# A minibinder against a DUF3854 protein, mutation by mutation

The target is a DUF3854 domain-containing protein from the Bacillus cereus group. The site consists of an exposed strand edge and the loops and helices around it, and the binder has 63 residues and four strands.

Target sequence: SHVRCGPGEKVEITSKPYLSVFSSANKNQGTGAGGSENPLPVHVAVPSSHLKHWNSGTLHQTKSVMITEGPMKADLIADLIPKRFNKAELIEVGTTVLAIPGVNAWRITMPVLKDMGVENVYLAFDADLVENQKVRKALIDFATELKRLGYNVIIAAWNPTQGKGLDDTMQAGFKPVFQRL

Starting binder: MKRYIRVRIAYRKEPNYKNAKEIRERSTLYLNGKPVLAKLLSVEPEDDPDYVIYTYEIEVEEQ

Here is the predicted structure of the unmutated complex.
């Protein structure tokens, strides 16, 4: 008999080409979800104040991006960055946040980073992710490949009592600290 | 023309979806090697309580 796969495999791309396409990330597992015919999307967030003049549908150029999981989380972080960081910090960190469905899908960010001209990648994944060994390995693999390709890799870190995620932490009024790898 | 994409995300990665003050009208998705204009239409829990579904409306070129 076979071991049953977890719930993360229940959501596949199934629809007609012109209707809807489901993409999924496996729950806390390695994934082929960036795979073959319908790769997972990368959500690109900027501050809401920038949207009025932002040409959505084309990628802007930016030296720095922050990467996290979850589109709503990315949108919130993008709005909070200008409120928490001073001008000098904003020049370095920028205001662009990418969201992927899960750290195991990190490979889908590689074309985006190249197309945007990114040099500095700020990794802002929730601290509880590193408690799962498979997720920790994926994050290490991600950082390793980024360094191999010549990116400056920075870890965004915060006190978990301030917030589980960076969005929670910044919403509570705190800033992350940055640790270059 | 308009298409609809649903993305399934583990709820622990989006614990604040219930507290979002507003869903943004415009986003950019990088999809199939190119950026597309997207509008986030909804964030809804799945039958499996570990997941939420994001639904986007996207604009693609006519074939």

All structures and effects on binding described here are computed by a model, with nothing measured at the bench.

In the starting complex, binder Thr28 and Tyr30 on strand 2 form backbone hydrogen bonds with target Val44 and Val42. Binder strand 3 runs along the target loop from Ser56 to Leu59, while binder loop residues Glu14, Ala20 and Arg24 meet the target helix containing Met72 and Asp75. Each mutant is made from, and compared with, the incumbent, meaning the best design so far.

## The binder's loops and the strands beside them

K13R + L37F is less likely to bind than the starting design, by the model. Binder Lys13, in a loop, has a salt bridge to target Glu69 and a hydrogen bond to the target Pro101 backbone. Arginine loses both, though it touches target Glu69 and Leu129. On binder strand 3, Phe37 extends leucine's contact with target Ser56 to Trp54 and Asn55, and the pose shifts. Touching more of the target does not necessarily help.

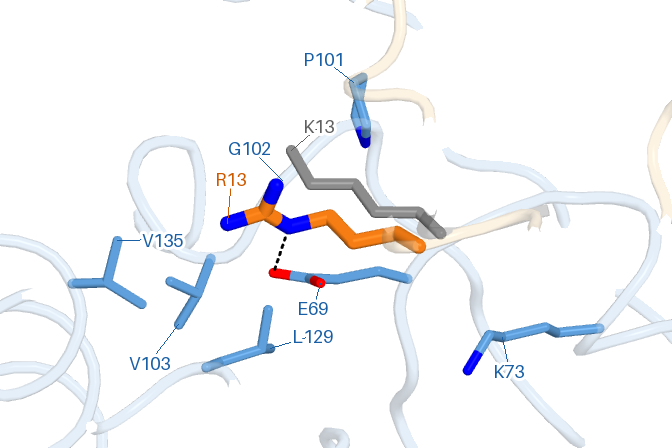
K13R near target Glu69, Pro101 and Leu129, with the old side chain in gray, the new one in orange and target residues in blue. In every panel, a dashed line is a polar contact in that particular model; only those that persist from model to model count as bonds in the text.

With E14W + Y51T, the modelled likelihood of binding falls. Binder Glu14 hydrogen-bonds to the backbone of target Met72 and Lys73 at the start of a helix, where free amide groups suit a carboxylate. Tryptophan cannot cap a helix this way. That is a plausible cause, but the model cannot place this mutant reliably, and binder Tyr51 on strand 4, which grazes target Asn26, changes too.

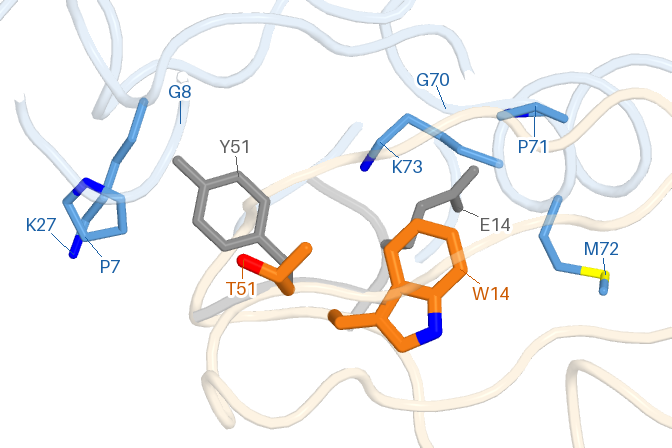
E14W + Y51T laid onto the earlier design's pose, with target Lys27, Gly70, Met72 and Lys73.

The model rates Y30R as less likely to bind. On binder strand 2, Tyr30 rests against target Leu59, Pro111 and Val112 and hydrogen-bonds to Asp115. Arginine could in principle pair with that aspartate, yet no dependable complex emerges. This mostly nonpolar patch probably prefers a ring to a flexible, charged chain.

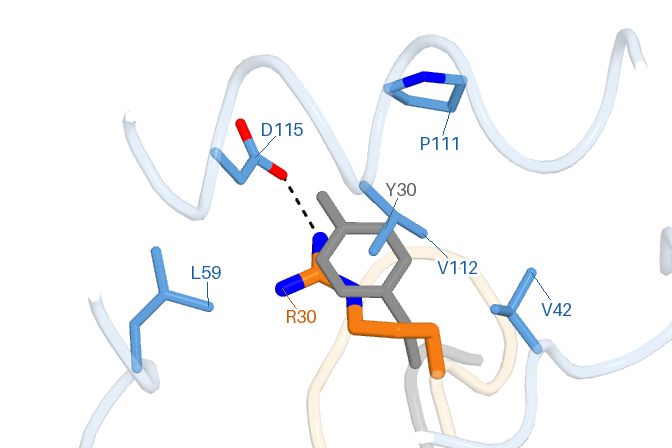
Y30R among target Leu59, Pro111, Val112 and Asp115.

R3Y lowers the predicted chance of binding. Binder Arg3, on strand 1, only brushes target Pro17, and the mutant's placement is uncertain, so the contacts do not explain the loss.

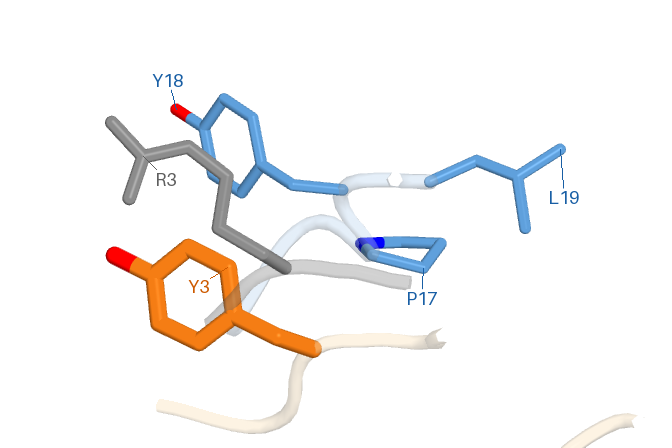
R3Y beside target Pro17, Tyr18 and Leu19.

Y51E + Y54E is far less likely to bind, by the model, which settles on no clear arrangement. Both positions lie on binder strand 4, where Tyr51 is peripheral but Tyr54 covers target Pro71 and Met72. Putting a charge against those nonpolar side chains is probably costly, although neither mutation is tested alone.

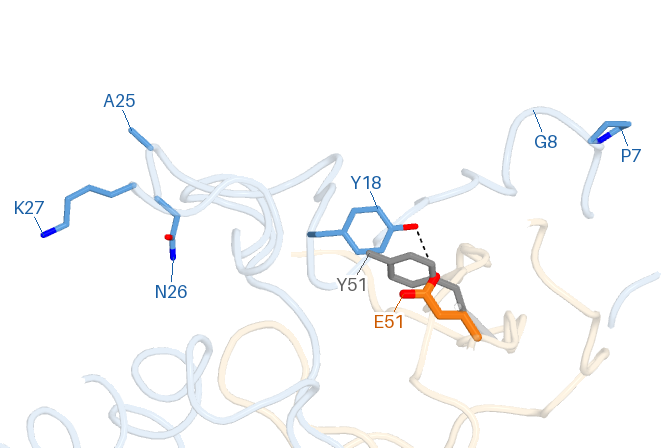
Y51E near target Ala25, Asn26 and Lys27.

For N16D + L37E, predicted binding becomes far less likely. Binder loop residue Asn16 hydrogen-bonds to target Asp167 and Asp168, so aspartate would replace a donor with a repelling charge. Binder Glu37 also gives up the leucine that lies against target Ser56. Either could matter, and there is no trustworthy pose to help decide.

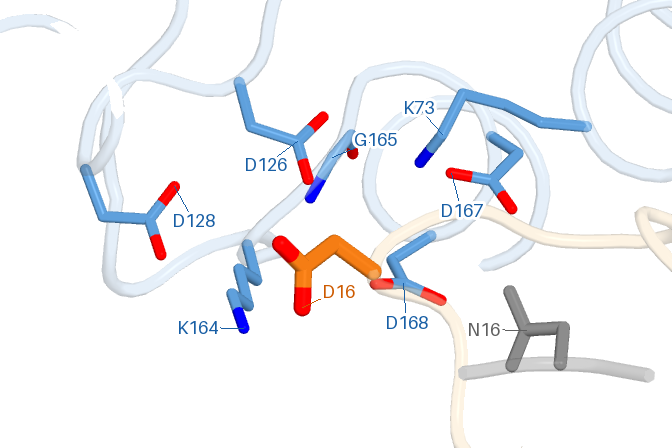
N16D laid onto the earlier design's pose, near target Lys164, Asp167 and Asp168.

K13R alone is about as likely to bind as the incumbent, by the model. Binder Arg13 exchanges lysine's links to target Glu69 and Pro101 for contact with Leu129, and binder Glu14 stops resting against target Met72. The salt bridge thus seems dispensable, and the loss with K13R + L37F points to L37F or to the combination. The starting design remains the incumbent.

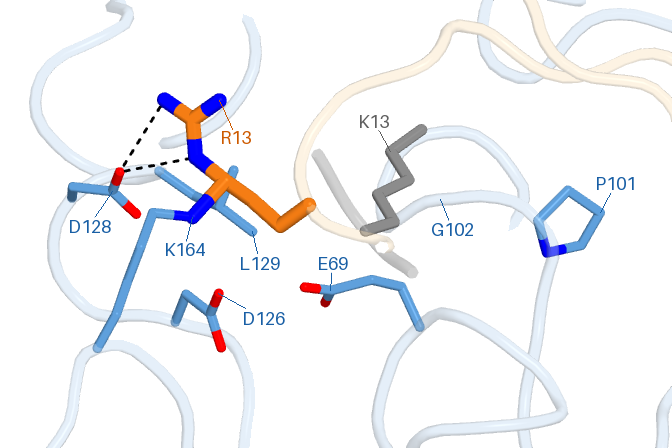
K13R with target Glu69, Pro101, Asp128 and Leu129.

## The target's strand edge and the surface around Trp54

T28I + P35F is far more likely to bind, by the model, and becomes the incumbent. On binder strand 2, Ile28 keeps the backbone bond to target Val44. Where threonine's side chain meets only target Trp54, isoleucine also reaches Val44, Val46 and Leu51. On binder strand 3, Pro35 lies along target Gly57, Thr58 and Leu59, whereas Phe35 settles among target Val44, Trp54, Leu59, His60, Val112 and Met116. It also gains a backbone hydrogen bond with target Gly57, possibly through the amide hydrogen that proline lacks.

The pose shifts, bringing binder Ile23 against target Met72 and letting binder Leu37 hydrogen-bond to target Ser56. Some contacts go, including that between binder Asn16 and target Asp167. Fuller burial of one hydrophobic patch is the likely benefit, and the credit belongs to the pair.

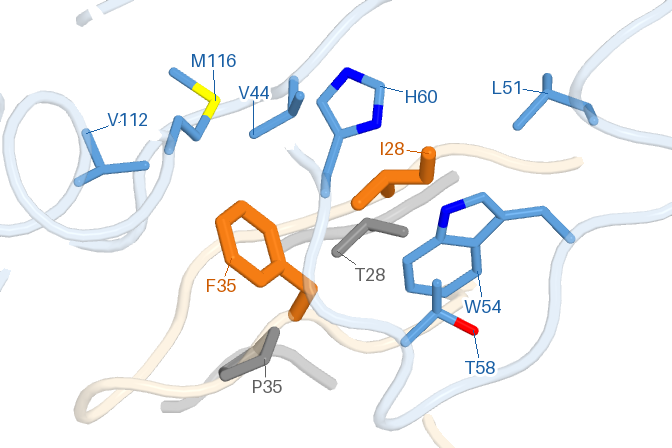
T28I + P35F among target Val44, Leu51, Trp54, His60, Val112 and Met116.

Adding R24M + L29I makes binding less likely in the model. From its loop, binder Arg24 forms salt bridges with target Asp75 and Asp79 and hydrogen bonds to the backbone of Val46 and Asp75. Methionine makes none of these and leans on target Met72 instead. Binder position 29, on strand 2, trades target His43 for Pro41 as the pose moves. The lost polar network is a natural suspect, but L29I may contribute.

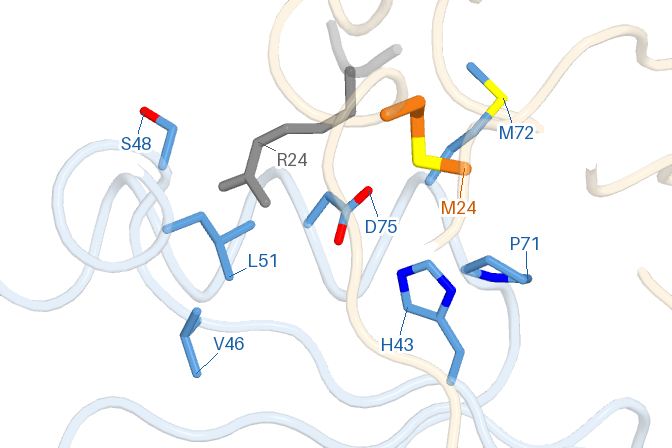
R24M near target Val46, Ser48, Met72 and Asp75.

I28T + L29I comes out less likely to bind, by the model. Binder Thr28 retains target Val44 and Trp54 but loses Val46 and Leu51, and binder Ile29 again moves from target His43 to Pro41. In the shifted pose, binder Phe35 also leaves target Leu59. This fits a preference for a fully nonpolar side chain at binder position 28, though L29I, shared with the previous mutant, could account for either loss.

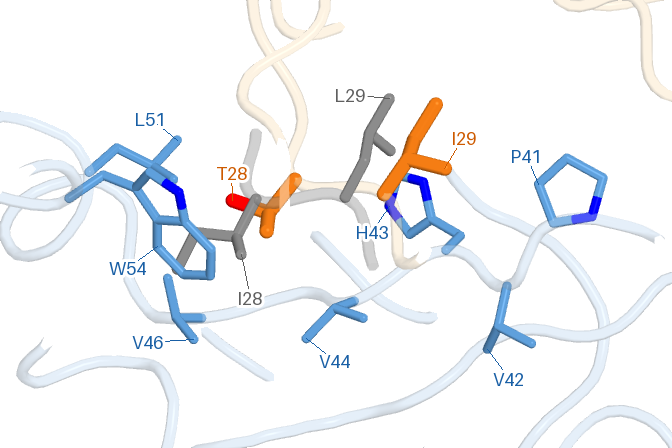
I28T + L29I along target Pro41, His43, Val44, Val46, Leu51 and Trp54.

## The rim and the neighborhood of target Val112

N32E + V36I leaves the modelled chance of binding about the same, so it is not carried forward. Binder loop residue Asn32 skims target Pro39, and glutamate finds no lasting partner. On binder strand 3, Ile36 stays as marginal to target Trp54 and Ser56 as valine.

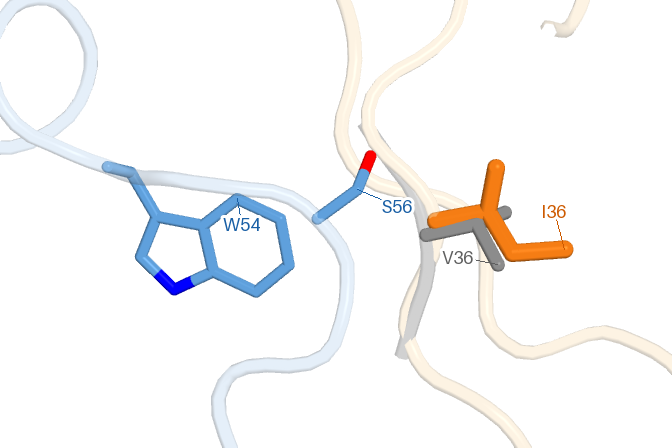
V36I beside target Trp54 and Ser56.

By the model, R12A + N32I is far less likely to bind. Binder Arg12, on strand 1, hardly reaches target Lys164, and binder Asn32 is similarly peripheral. The mutant has no reliable pose, and such faint contacts do not account for so large a drop.

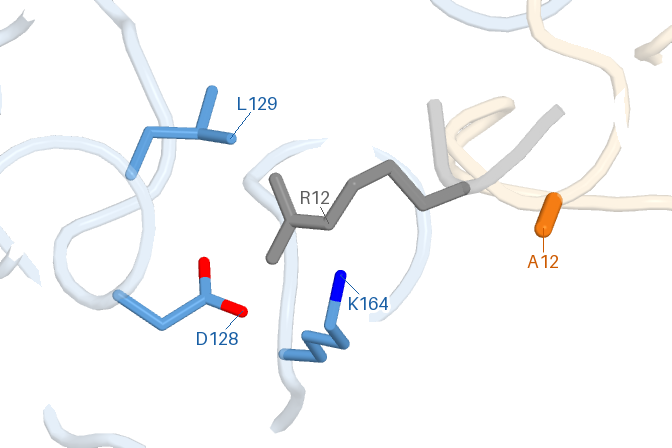
R12A laid onto the earlier design's pose, near target Asp128, Leu129 and Lys164.

V7F + Y30M reduces the predicted likelihood of binding. On binder strand 1, Phe7 adds target Phe22 to valine's contact with Pro41. Binder Met30 keeps the backbone pairing with target Val42 and still touches Val112 and Asp115, but loses Pro111 and the hydrogen bond to Asp115. Nearby, binder Ile28 slips off target Val46 and binder Phe35 off target Val112. Together with Y30R, this suggests that tyrosine's ring and hydroxyl suit the spot, although V7F may share the blame.

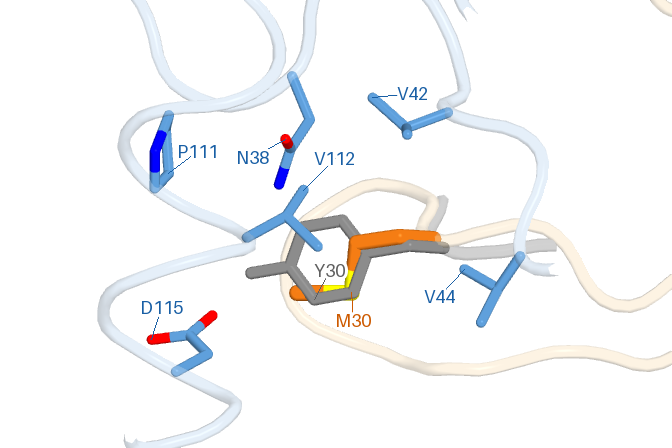
Y30M among target Val42, Pro111, Val112 and Asp115.

E46D makes no real difference to the computed chance of binding. Binder Glu46, in a loop, just grazes target Gly8, and the shorter aspartate keeps the charge without a persistent contact. The incumbent is still T28I + P35F.

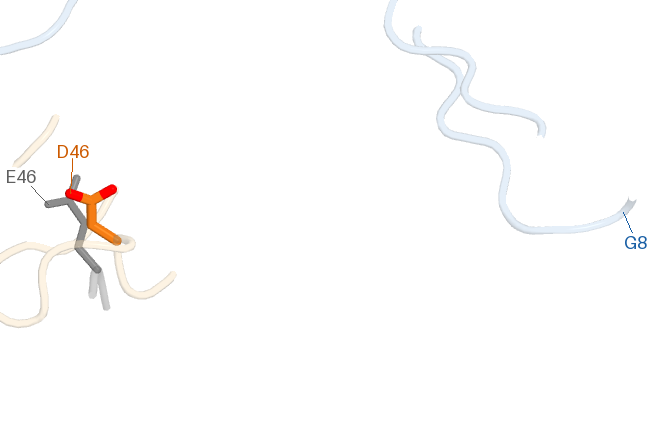
E46D near target Gly8.

## Along binder strand 1

Y4K is more likely to bind, by the model, and joins the incumbent. Binder Tyr4 has a backbone hydrogen bond with target Leu19, whereas Lys4 has no consistent target partner. The pose shifts, and binder Ile23 leaves target Met72. These lost contacts do not explain the gain. Lysine may simply suit an exposed position, or let the binder settle differently.

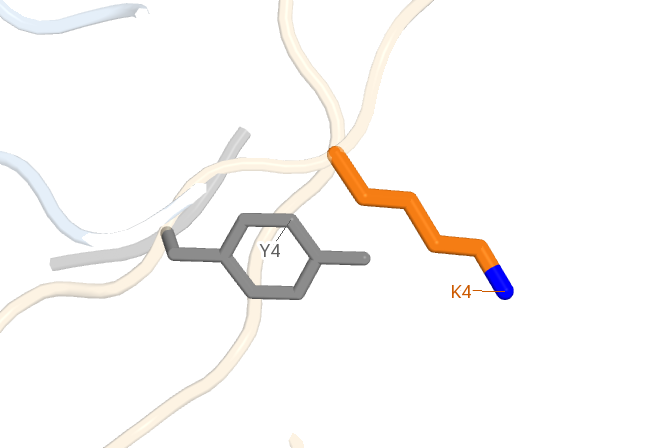
Y4K, with the old binder laid onto the new pose and no target residue close enough to draw.

With A10E, the design is about as likely to bind as before, in the model's estimate. Binder Ala10 lightly touches target Phe22 and Pro101. Glutamate adds only glancing contact with target Ser23 and Ser24, and is not kept.

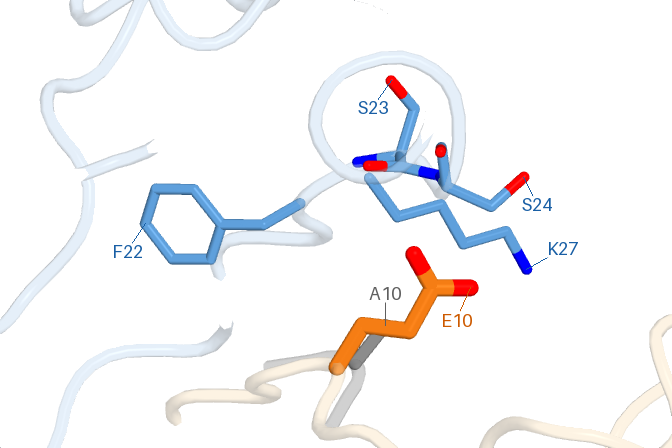
A10E beside target Phe22, Ser23, Ser24 and Lys27.

A10I leaves the predicted likelihood of binding essentially unchanged and is not kept either. Unlike alanine, binder Ile10 sits against target Phe22, Ser23 and Ser24, with a backbone hydrogen bond to Ser23, and binder Ile5 picks up target Tyr18. Small, acidic and branched side chains fare alike here, so this position appears tolerant.

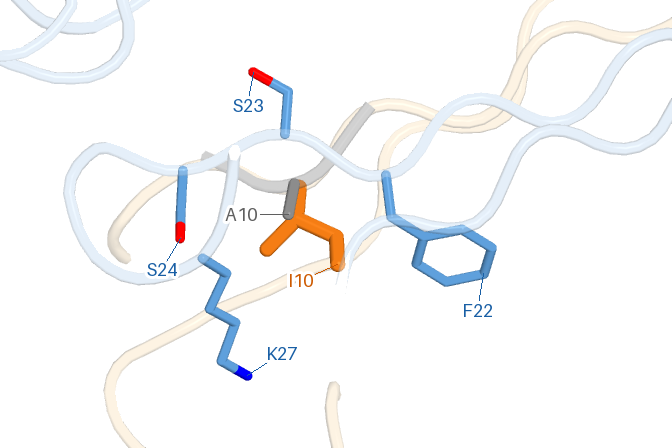
A10I beside target Phe22, Ser23, Ser24 and Lys27.

## The interface as a whole

The best design of the series is Y4K + T28I + P35F. By the model, it is far more likely to bind than the starting design, and its interface is predicted with confidence.

Final binder: MKRKIRVRIAYRKEPNYKNAKEIRERSILYLNGKFVLAKLLSVEPEDDPDYVIYTYEIEVEEQ

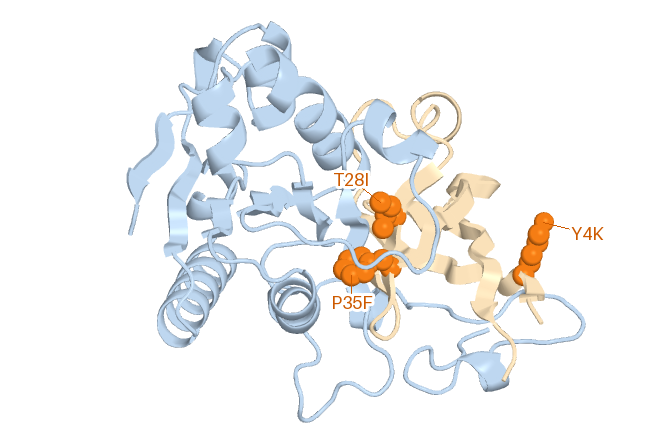
The whole final complex, with the target in pale blue, the binder in pale orange and the side chains that differ from the start as orange spheres.

The predictions favor a binder that pairs strand 2 with the backbone of target Val42 and Val44 and covers the adjoining hydrophobic surface. That means a branched nonpolar residue at binder position 28 for target Val46, Leu51 and Trp54, together with an aromatic ring at binder position 35 for target Trp54, Val112 and Met116. Tyrosine is favored at binder position 30, where it meets target Pro111 and Asp115.

At the target helix running from Pro71 to Asp79, the favored design keeps binder Glu14 as an acidic cap, Arg24 opposite the aspartates and Tyr54 over the proline. The evidence for these comes from contacts and double mutants. Away from the main contacts, lysine is preferred to tyrosine at binder position 4, while positions 10, 13 and 46 tolerate the single mutations tried.

The predictions argue against arginine at binder position 30 and, less directly, against an acid facing target Pro71 or Asp167 and Asp168, or replacing binder Leu37 with phenylalanine or glutamate. They also suggest care with binder Arg3 and Arg12: both look marginal in the complex, yet the mutants that replace them are predicted to be less likely to bind.